# Fitting a minibinder to a peptidase S26 domain

A protein surface made of short helices and loops offers charged groups, polar side chains and exposed backbone, all of which water already serves well. A binder has to repay the cost of displacing that water. This was the problem facing a 63-residue, three-helix minibinder against a peptidase S26 domain-containing protein from Streptosporangiaceae. All structures and binding effects here came from prediction, not measurement.

Target sequence: MWYLVILSAVIAGGLAVARRRLVIVQVTGPSMLPVYRSGDRVLIRRVAGSRLRRGQVVVFESALEGRWRTGPLSAPKDSKWLIKRVAALPGDPVPPKVTHAVNAPEGALVPEGRLVVIGDGPASADSRNWGYLPADRVLGVVVRRLSPAEGSGVSS

Starting binder: EEEIDFSDKDPKKLSEKEQRAFFKQYNEAIEKDGYDEKSEFYYNIYKELKKSERFRKVMEEYQ

Here is the predicted structure of the unmutated complex.
């Protein structure tokens, strides 16, 4: 009897930890075409912005009316989530194609708490245009795409 | 798509179509040439455009 209670508690605890680290969100925008399409659902592993690596695909909270929010991230359903690839981390050189957007001389380093992100698609509004992404806006890294945008579920 | 010459255009008077063309040409210029006189030219126009809400909405099409 008690071993079933203990086993159930261990399973429940493991599920709670997994739920804290993994989030499913719907992403918006064409910037990661053709791999990620607007409306795609993606599985995200939550990570602090300080634990990112160059080349990872990240999801972050969009700016509101041209201004980055501060403080805790919104709930997934209460915000617009964008997807881009990390091009530079704090301490990395600012990529030349971004230097104008951040008013940095060549050779400048990305400041602490800031990231450079760039979309993989042919037309992307990203750090090349609006400069640094605050690291505290990052929800996490993409583990995998779960489904394409709407269209699944129609039988023929 | 047709390239637009921005040499004689007032950034404050660009249409939405011209702003979309500018966004694409700016990104191409900074990607292809790195930091040079061409990218500086586009950046000076961009500095004025980014002040406007209209251009911010144009960029939202490419998020």
């Amino acid at each position: 009897m008690w071993y079933l209670v203990i086993l159930s508690a261990v399973i429940a605890g493991g599920l709670a930890v997994a739920r804290r680290r993994l989030v499913i969100v719907q992403v918006t925008g064409p910037s990661m075409l053709p791999v990620y399409r607007s409306g795609d659902r993606v599985l995200i592993r939550r990570v602090a912005g300080s634990r990112l690596r160059r080349g990872q695909v990240v999801v972050f909270e969009s700016a509101l009316e041209g201004r980055w929010r501060t403080g805790p991230l919104s709930a997934p359903k209460d915000s617009k989530w964008l997807i881009k690839r990390v091009a530079a981390l704090p301490g990395d050189p600012v990529p030349p194609k971004v230097t104008h957007a951040v008013n940095a001389p060549e050779g400048a380093l990305v400041p602490e708490g800031r990231l450079v992100v760039i979309g993989d698609g042919p037309a992307s509004a990203d750090s090349r245009n609006w400069g640094y992404l605050p690291a505290d806006r990052v929800l996490g890294v993409v583990v995998r795409r779960l489904s394409p945008a709407e269209g699944s579920g129609v039988s023929s | 798509e047709e390239e637009i010459d921005f040499s004689d255009k007032d950034p404050k008077k660009l249409s939405e179509k011209e702003q979309r063309a500018f966004f694409k040409q700016y990104n191409e210029a900074i990607e292809k040439d790195g930091y040079d006189e061409k990218s500086e030219f586009y950046y000076n126009i961009y500095k004025e455009l980014k002040k406007s809400e209209r251009f911010r909405k144009v960029m939202e099409e490419y998020q």

Each trial made swaps in the working design, the best binder so far, and was compared with it. Only swaps from an improved variant were carried forward.

## Trial 1: Tyr43His + Gln63Leu

Binder Tyr43, in helix 2, lay against target His100 and hydrogen-bonded to its backbone. The binder's terminal Gln63 touched target Leu82 and shared a backbone hydrogen bond with target Ser31. Incorporating both swaps left predicted affinity about the same, and neither was kept.

His43 preserved the tyrosine's contacts and added target Ala101, while Leu63 kept only Leu82. Gains and losses may have cancelled.

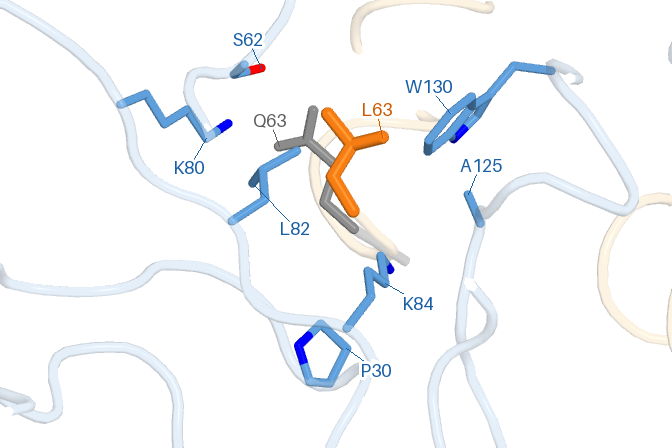
Gln63Leu, with the old side chain gray, the new one orange, and target residues including Leu82 and Lys84 blue. Only one of the repeated predictions is pictured each time, with dashes for its possible hydrogen bonds; the text goes by what most predictions agree on, which may be fewer bonds.

## Trial 2: Asp36Gly

Binder Asp36, in the loop after helix 1, had no lasting contact with the target. According to the prediction, glycine made the binder far worse at holding on.

No reliable bound arrangement emerged, so contacts could not explain the loss. Glycine may have made this loop too flexible.

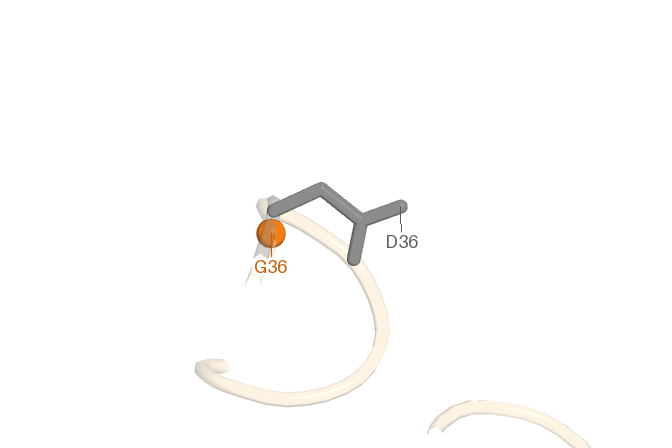
Asp36Gly, with the variant overlaid on the earlier pose.

## Trial 3: Glu40Leu + Tyr43His + Gln63Leu

The swaps from trial 1 returned with one at binder Glu40, a helix 2 residue that only grazed target His100. Once all three were made, the modelled grip tightened, and this became the working design.

Leu40 rested against His100 and hydrogen-bonded to it through its own backbone, while His43 and Leu63 behaved as before. The comparison with trial 1 pointed to Glu40Leu, at least in this company. Leucine probably covered the histidine ring without the cost of stripping water from a carboxylate.

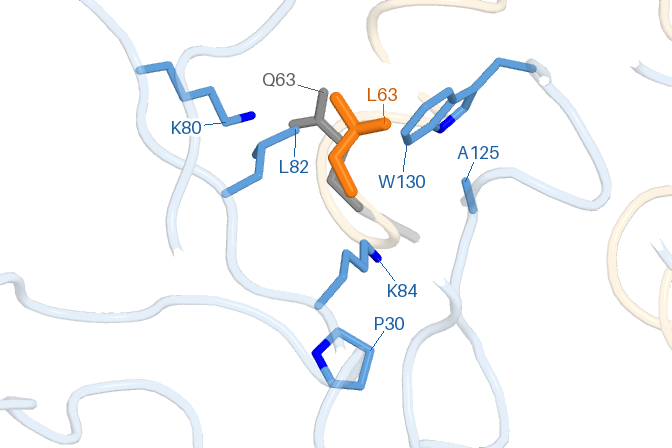
Gln63Leu beside target Pro30, Leu82 and Trp130.

## Trial 4: Tyr35Gln

Binder Tyr35, in the loop, leaned on target Thr99. Under Tyr35Gln, computed affinity moved upward, and the swap was kept.

Gln35 reached target Pro96, Thr99 and Glu106. Target His100 gained a hydrogen bond from the backbone of binder Asp36 and lost one from binder Ser39. A slimmer, flexible side chain may have let the loop settle better.

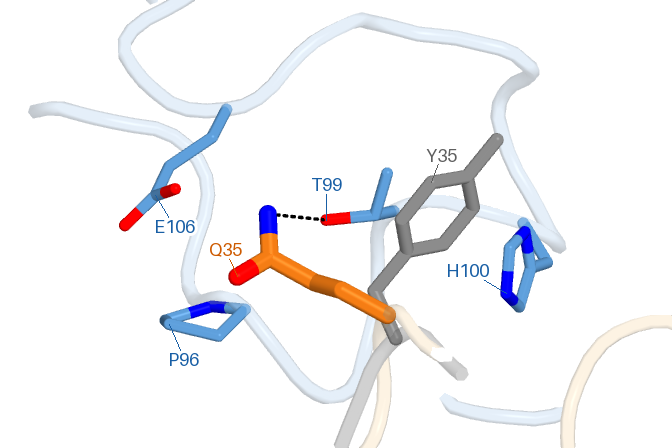
Tyr35Gln among target Pro96, Thr99, His100 and Glu106.

## Trial 5: Leu40Phe + Tyr62Ser

Binder Leu40 covered target His100. Binder Tyr62, in helix 3, touched target Ala123 and paired its backbone with target Ala125. Incorporating these swaps sharply reduced predicted affinity.

The binder shifted. Phe40 still met His100, but Ser62 merely brushed target Thr28 to Pro30. Losing the ring at 62 was a plausible cause, although neither swap was tested alone.

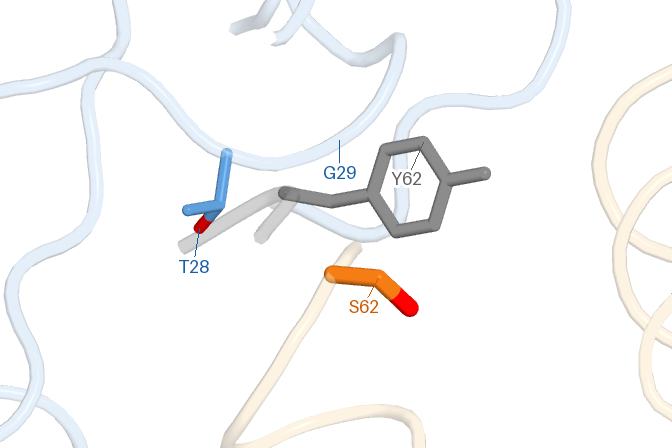
Tyr62Ser near target Thr28 and Gly29, with the old binder overlaid on the new pose.

## Trial 6: Phe23Asn + Met59Lys

Binder Phe23, in helix 1, lay across target Ser124, Ala125 and Asn129, and binder Met59, in helix 3, skimmed Ala125. According to the prediction, the pair made the binder much worse at holding the target.

The complex could not be modelled with confidence. Both swaps made nonpolar side chains polar, perhaps removing the cover that sheltered nearby hydrogen bonds from water.

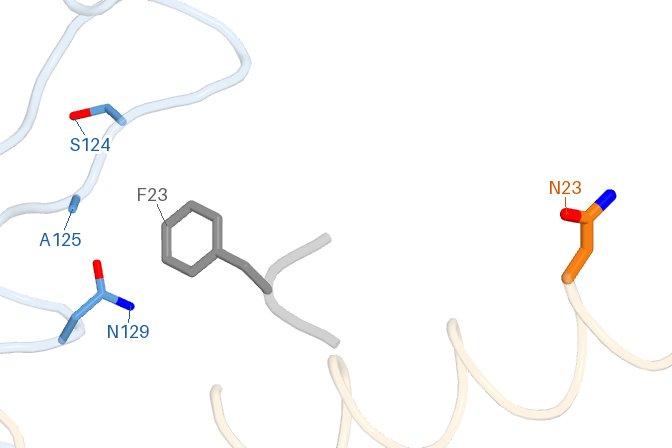
Phe23Asn overlaid on the earlier pose, near target Ser124, Ala125 and Asn129.

## Trial 7: Gln35Asp + His43Val + Glu60Tyr

Binder Gln35 touched target Pro96, Thr99 and Glu106, binder His43 met target His100 and Ala101, and binder Glu60, in helix 3, grazed target Lys80. Once all were swapped, the expected grip was far looser.

Asp35 placed a negative charge near Glu106, and Val43 could not hydrogen-bond to the His100 backbone as histidine had. Either change could have outweighed the new packing of Tyr60 against Lys80.

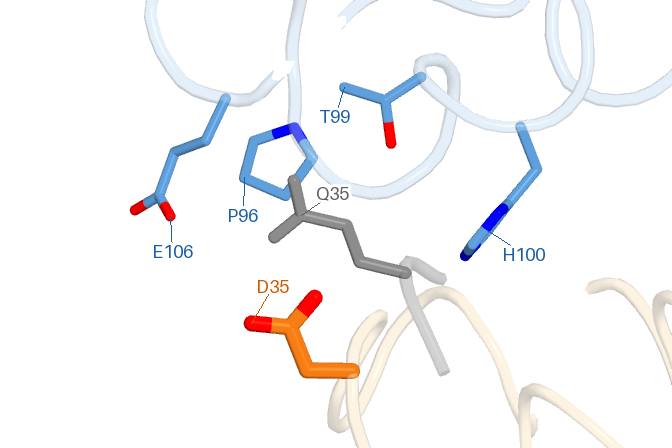
Gln35Asp with target Pro96, Thr99, His100 and Glu106.

## Trial 8: Gln35Glu + Tyr62Phe

Binder Gln35 lay against target Pro96, Thr99 and Glu106, and binder Tyr62 engaged target Ala123 and Ala125. Under these swaps, predicted affinity hardly moved, and the working design stood.

Phe62 reproduced the tyrosine's contacts, suggesting that the hydroxyl was dispensable. Glu35 found no stable partner, so the glutamine's contacts appeared inessential, unless Phe62 offset their loss.

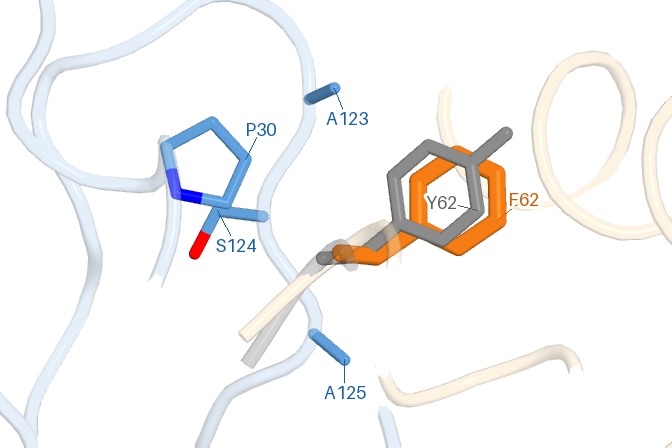
Tyr62Phe beside target Pro30, Ala123, Ser124 and Ala125.

## Trial 9: Glu31Asp

Binder Glu31, in helix 1, formed salt bridges with target Lys97 and Arg128 and lay along the lysine. Incorporating aspartate reduced computed affinity.

The salt bridges survived, but the packing against Lys97 vanished, and the binder's loop lost contacts with target Thr99 and His100. Charge alone was apparently insufficient: glutamate's extra methylene probably supplied useful reach and surface.

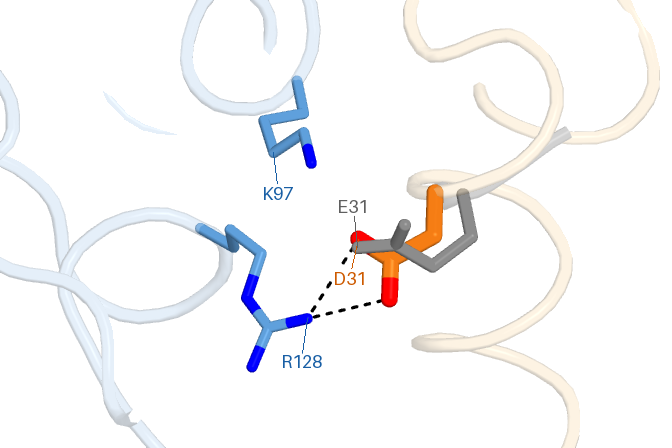
Glu31Asp with target Lys97 and Arg128.

## Trial 10: Asp36Gly + Tyr62Phe

Binder Asp36 now hydrogen-bonded through its backbone to target His100, while binder Tyr62 still met target Ala123 and Ala125. According to the prediction, the two swaps made the binder better at holding the target, and both entered the working design.

The new residues kept those contacts, and binder Ser39 regained its hydrogen bond to His100. Glycine allows backbone angles that other residues resist, which may have suited the remodelled loop despite the result in trial 2. Neither swap was isolated in this background, so the credit belonged to the pair.

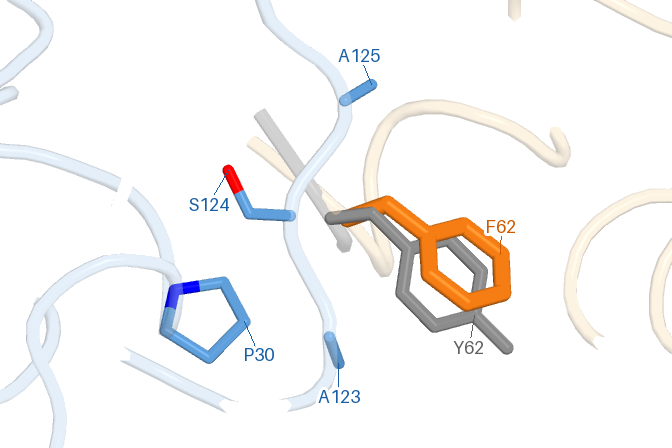
Tyr62Phe near target Pro30 and Ala123 to Ala125.

## Trial 11: Tyr26Phe + Glu31Pro

In the binder's helix 1, Tyr26 rested on target Asn129, and Glu31 bridged target Lys97 and Arg128. Once both were swapped, the modelled grip loosened greatly.

Phe26 and Pro31 made only glancing contact, and binder Ser39 and His43 lost their hydrogen bonds to target His100. Proline removed the charge and may have distorted the helix, though the missing hydroxyl at 26 could also have mattered.

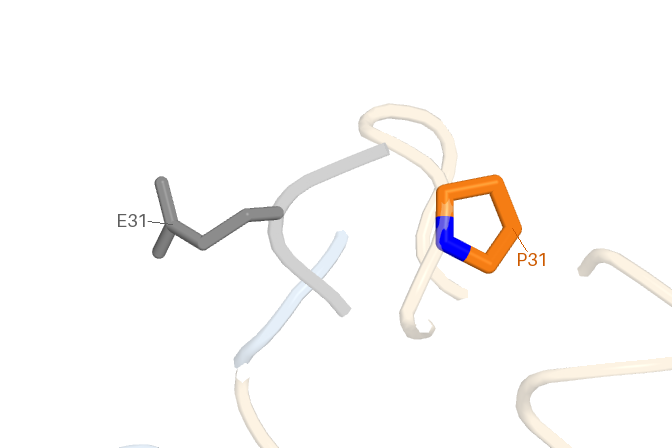
Glu31Pro, with the old binder overlaid on the new pose.

## Trial 12: Tyr46Val

Binder Tyr46, in helix 2, pressed against target Asn129. Under Tyr46Val, predicted affinity fell steeply.

Val46 scarcely reached Asn129, the binder shifted, and binder Glu31 lost its salt bridge to target Arg128. The large ring had probably helped set the angle at which the binder sat, a job beyond a short, branched side chain.

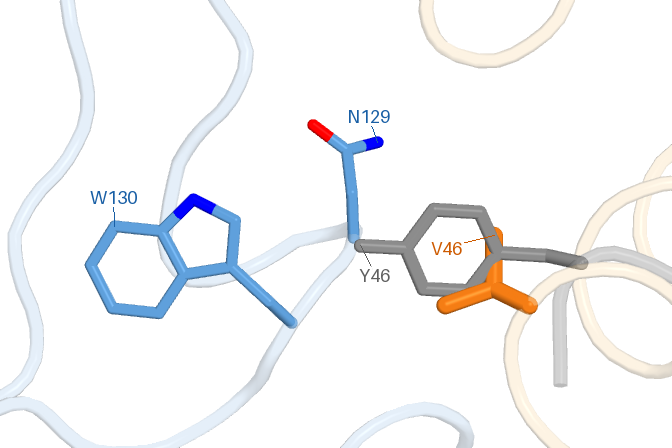
Tyr46Val beside target Asn129 and Trp130.

## Trial 13: Asn27His

Binder Asn27, in helix 1, hydrogen-bonded to target Asn129 and the backbone of target Ser124. Incorporating histidine lowered expected affinity.

His27 instead bonded to the backbone of target Pro122 and touched target Ala123. The compact amide, both a donor and an acceptor, seemed better shaped to link the original partners.

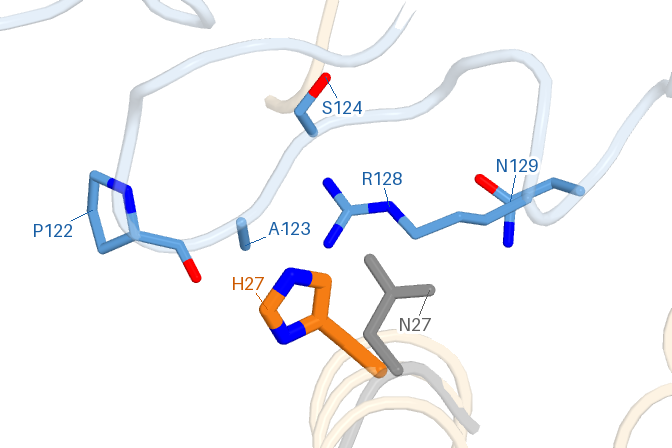
Asn27His among target Pro122, Ala123, Ser124 and Asn129.

## Trial 14: Tyr26Lys + Glu31Asp + Gln35Tyr

Binder Tyr26 touched target Asn129, binder Glu31 paired with target Lys97 and Arg128, and binder Gln35 met target Pro96 and Thr99. According to the prediction, the swaps left the binder far worse at holding the target.

Lys26 only brushed Arg128 and Asn129, Asp31 kept the salt bridges without the packing, and Tyr35 lay on target Thr99 and His100. Aspartate at 31 and tyrosine at 35 had each been the poorer option earlier, so several penalties probably accumulated.

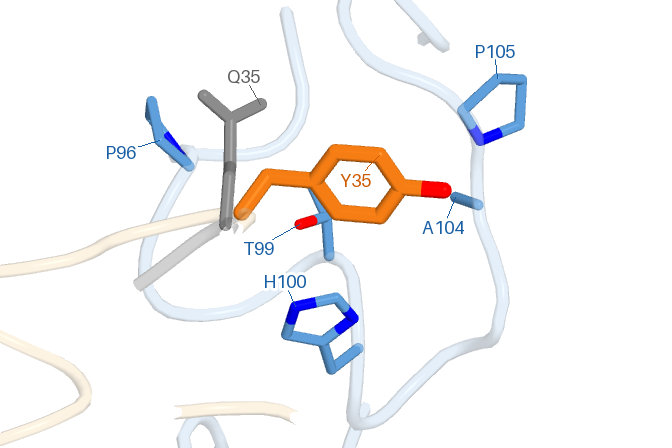
Gln35Tyr near target Pro96, Thr99 and His100.

## Trial 15: Tyr26Asp + His43Asn

Binder Tyr26 covered target Asn129, while binder His43 touched target Ala101 and His100, bonding to the latter's backbone. Once both swaps were made, the computed grip was much weaker.

No dependable pose remained to inspect. Replacing both rings with short polar groups may have removed too much packing surface.

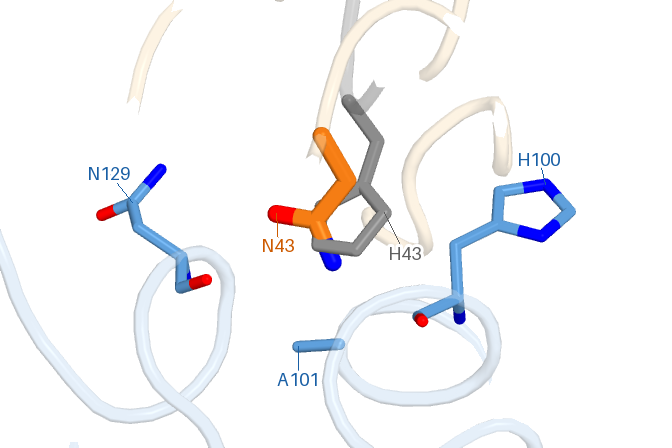
His43Asn overlaid on the earlier pose, near target His100, Ala101 and Asn129.

## Trial 16: Tyr26Trp + Glu31Gln

Binder Tyr26 again started against target Asn129, and binder Glu31 against target Lys97 and Arg128. Under these swaps, modelled affinity moved downward.

Trp26 still touched Asn129, but binder Phe23 and Tyr46 no longer did. Gln31 replaced the salt bridges with hydrogen bonds. Crowding by the larger ring, loss of charge, or both could have been responsible.

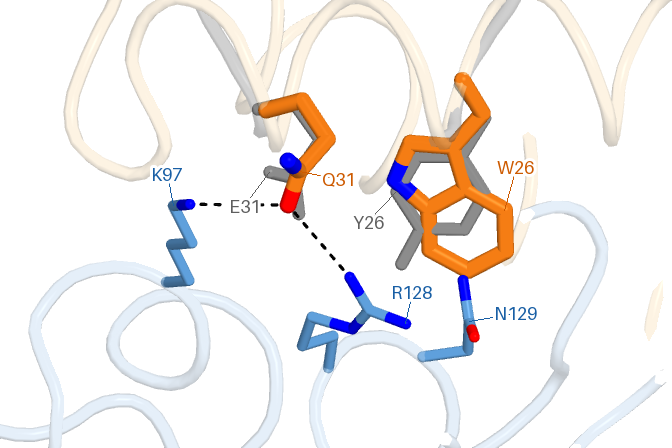
Tyr26Trp + Glu31Gln with target Lys97, Arg128 and Asn129.

## Trial 17: Gly36Ala + Tyr46Ala + Glu60Thr

The backbone of binder Gly36 bonded to target His100, binder Tyr46 met target Asn129, and binder Glu60 now formed a salt bridge with target Lys80. Incorporating the three swaps cut predicted affinity severely.

The binder could not be placed reliably. Losing the ring at 46 was the leading suspect, given trial 12, but the other swaps may have contributed.

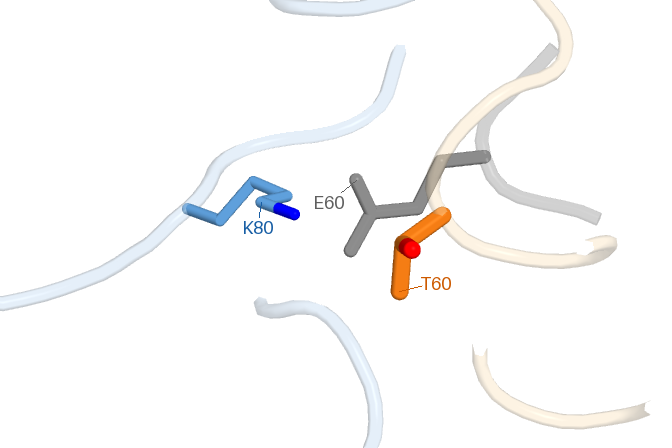
Glu60Thr overlaid on the earlier pose, beside target Lys80.

## Trial 18: Tyr46Phe + Phe62Val + Leu63Phe

Binder Tyr46 touched target Asn129, and binder Phe62 met target Ala123 and Ala125. Binder Leu63 lay on target Leu82, its backbone now bonded to target Ser31. According to the prediction, the swaps made the binder's hold far poorer.

The pose changed. Phe46 kept Asn129 and added target Trp130, but Val62 and Phe63 moved to a patch around target Val25 and Trp81, and binder Glu31 lost its bridge to target Arg128. The new hydrophobic contacts apparently did not repay the disruption.

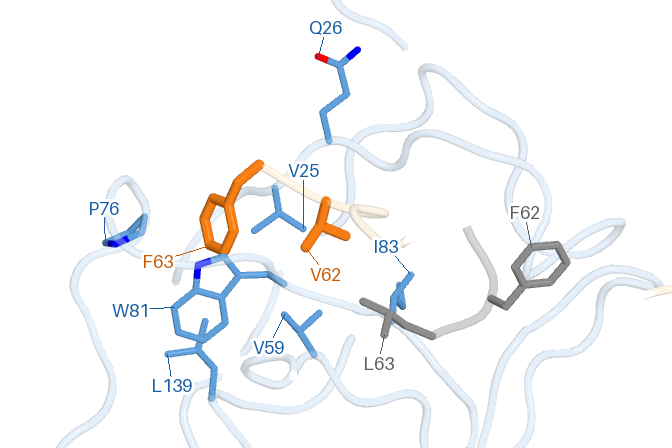
Phe62Val + Leu63Phe near target Val25, Trp81 and Ile83, with the old binder overlaid on the new pose.

## The design with Tyr35Gln + Asp36Gly + Glu40Leu + Tyr43His + Tyr62Phe + Gln63Leu

The best design overall came from trial 10. It was predicted to bind far better than the start, with a confidently modelled interface.

Final binder: EEEIDFSDKDPKKLSEKEQRAFFKQYNEAIEKDGQGEKSLFYHNIYKELKKSERFRKVMEEFL

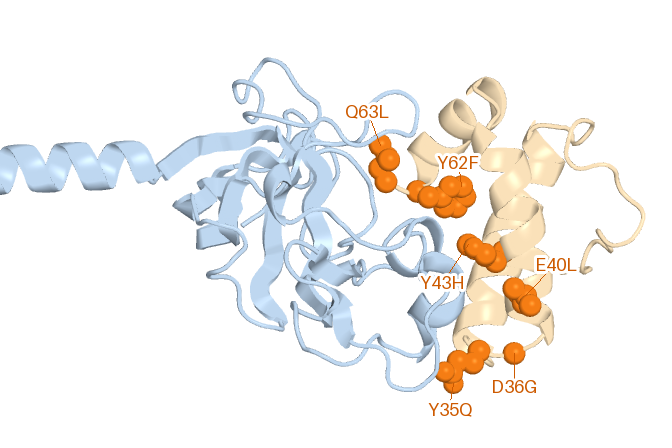
The final complex, with the target pale blue, the binder pale orange and side chains that differ from the start as orange spheres.

## What this target wants from a binder

Around target Ser124, Ala125 and Asn129, the predictions favored aromatic rings at binder positions 23, 26 and 46, with a hydrogen-bonding asparagine at 27. Target Lys97 and Arg128 were best served by glutamate at binder 31, apparently for both length and charge. Single swaps supported the choices at 27, 31 and 46, whereas those at 23 and 26 rested on combinations.

Around target His100, they favored binder Leu40 for packing, a ring able to hydrogen-bond at 43, and glutamine over tyrosine at 35. Binder Gly36 was favored only alongside other swaps. At the binder's tail, an aromatic residue at 62 suited target Ala123, and leucine at 63 was accepted against target Leu82.

The predictions argued against shrinking the interface rings, shortening or neutralizing binder Glu31, and, less certainly, bringing an acid close to target Glu106. They favored adding contacts within the existing pose over gaining new ones at its expense.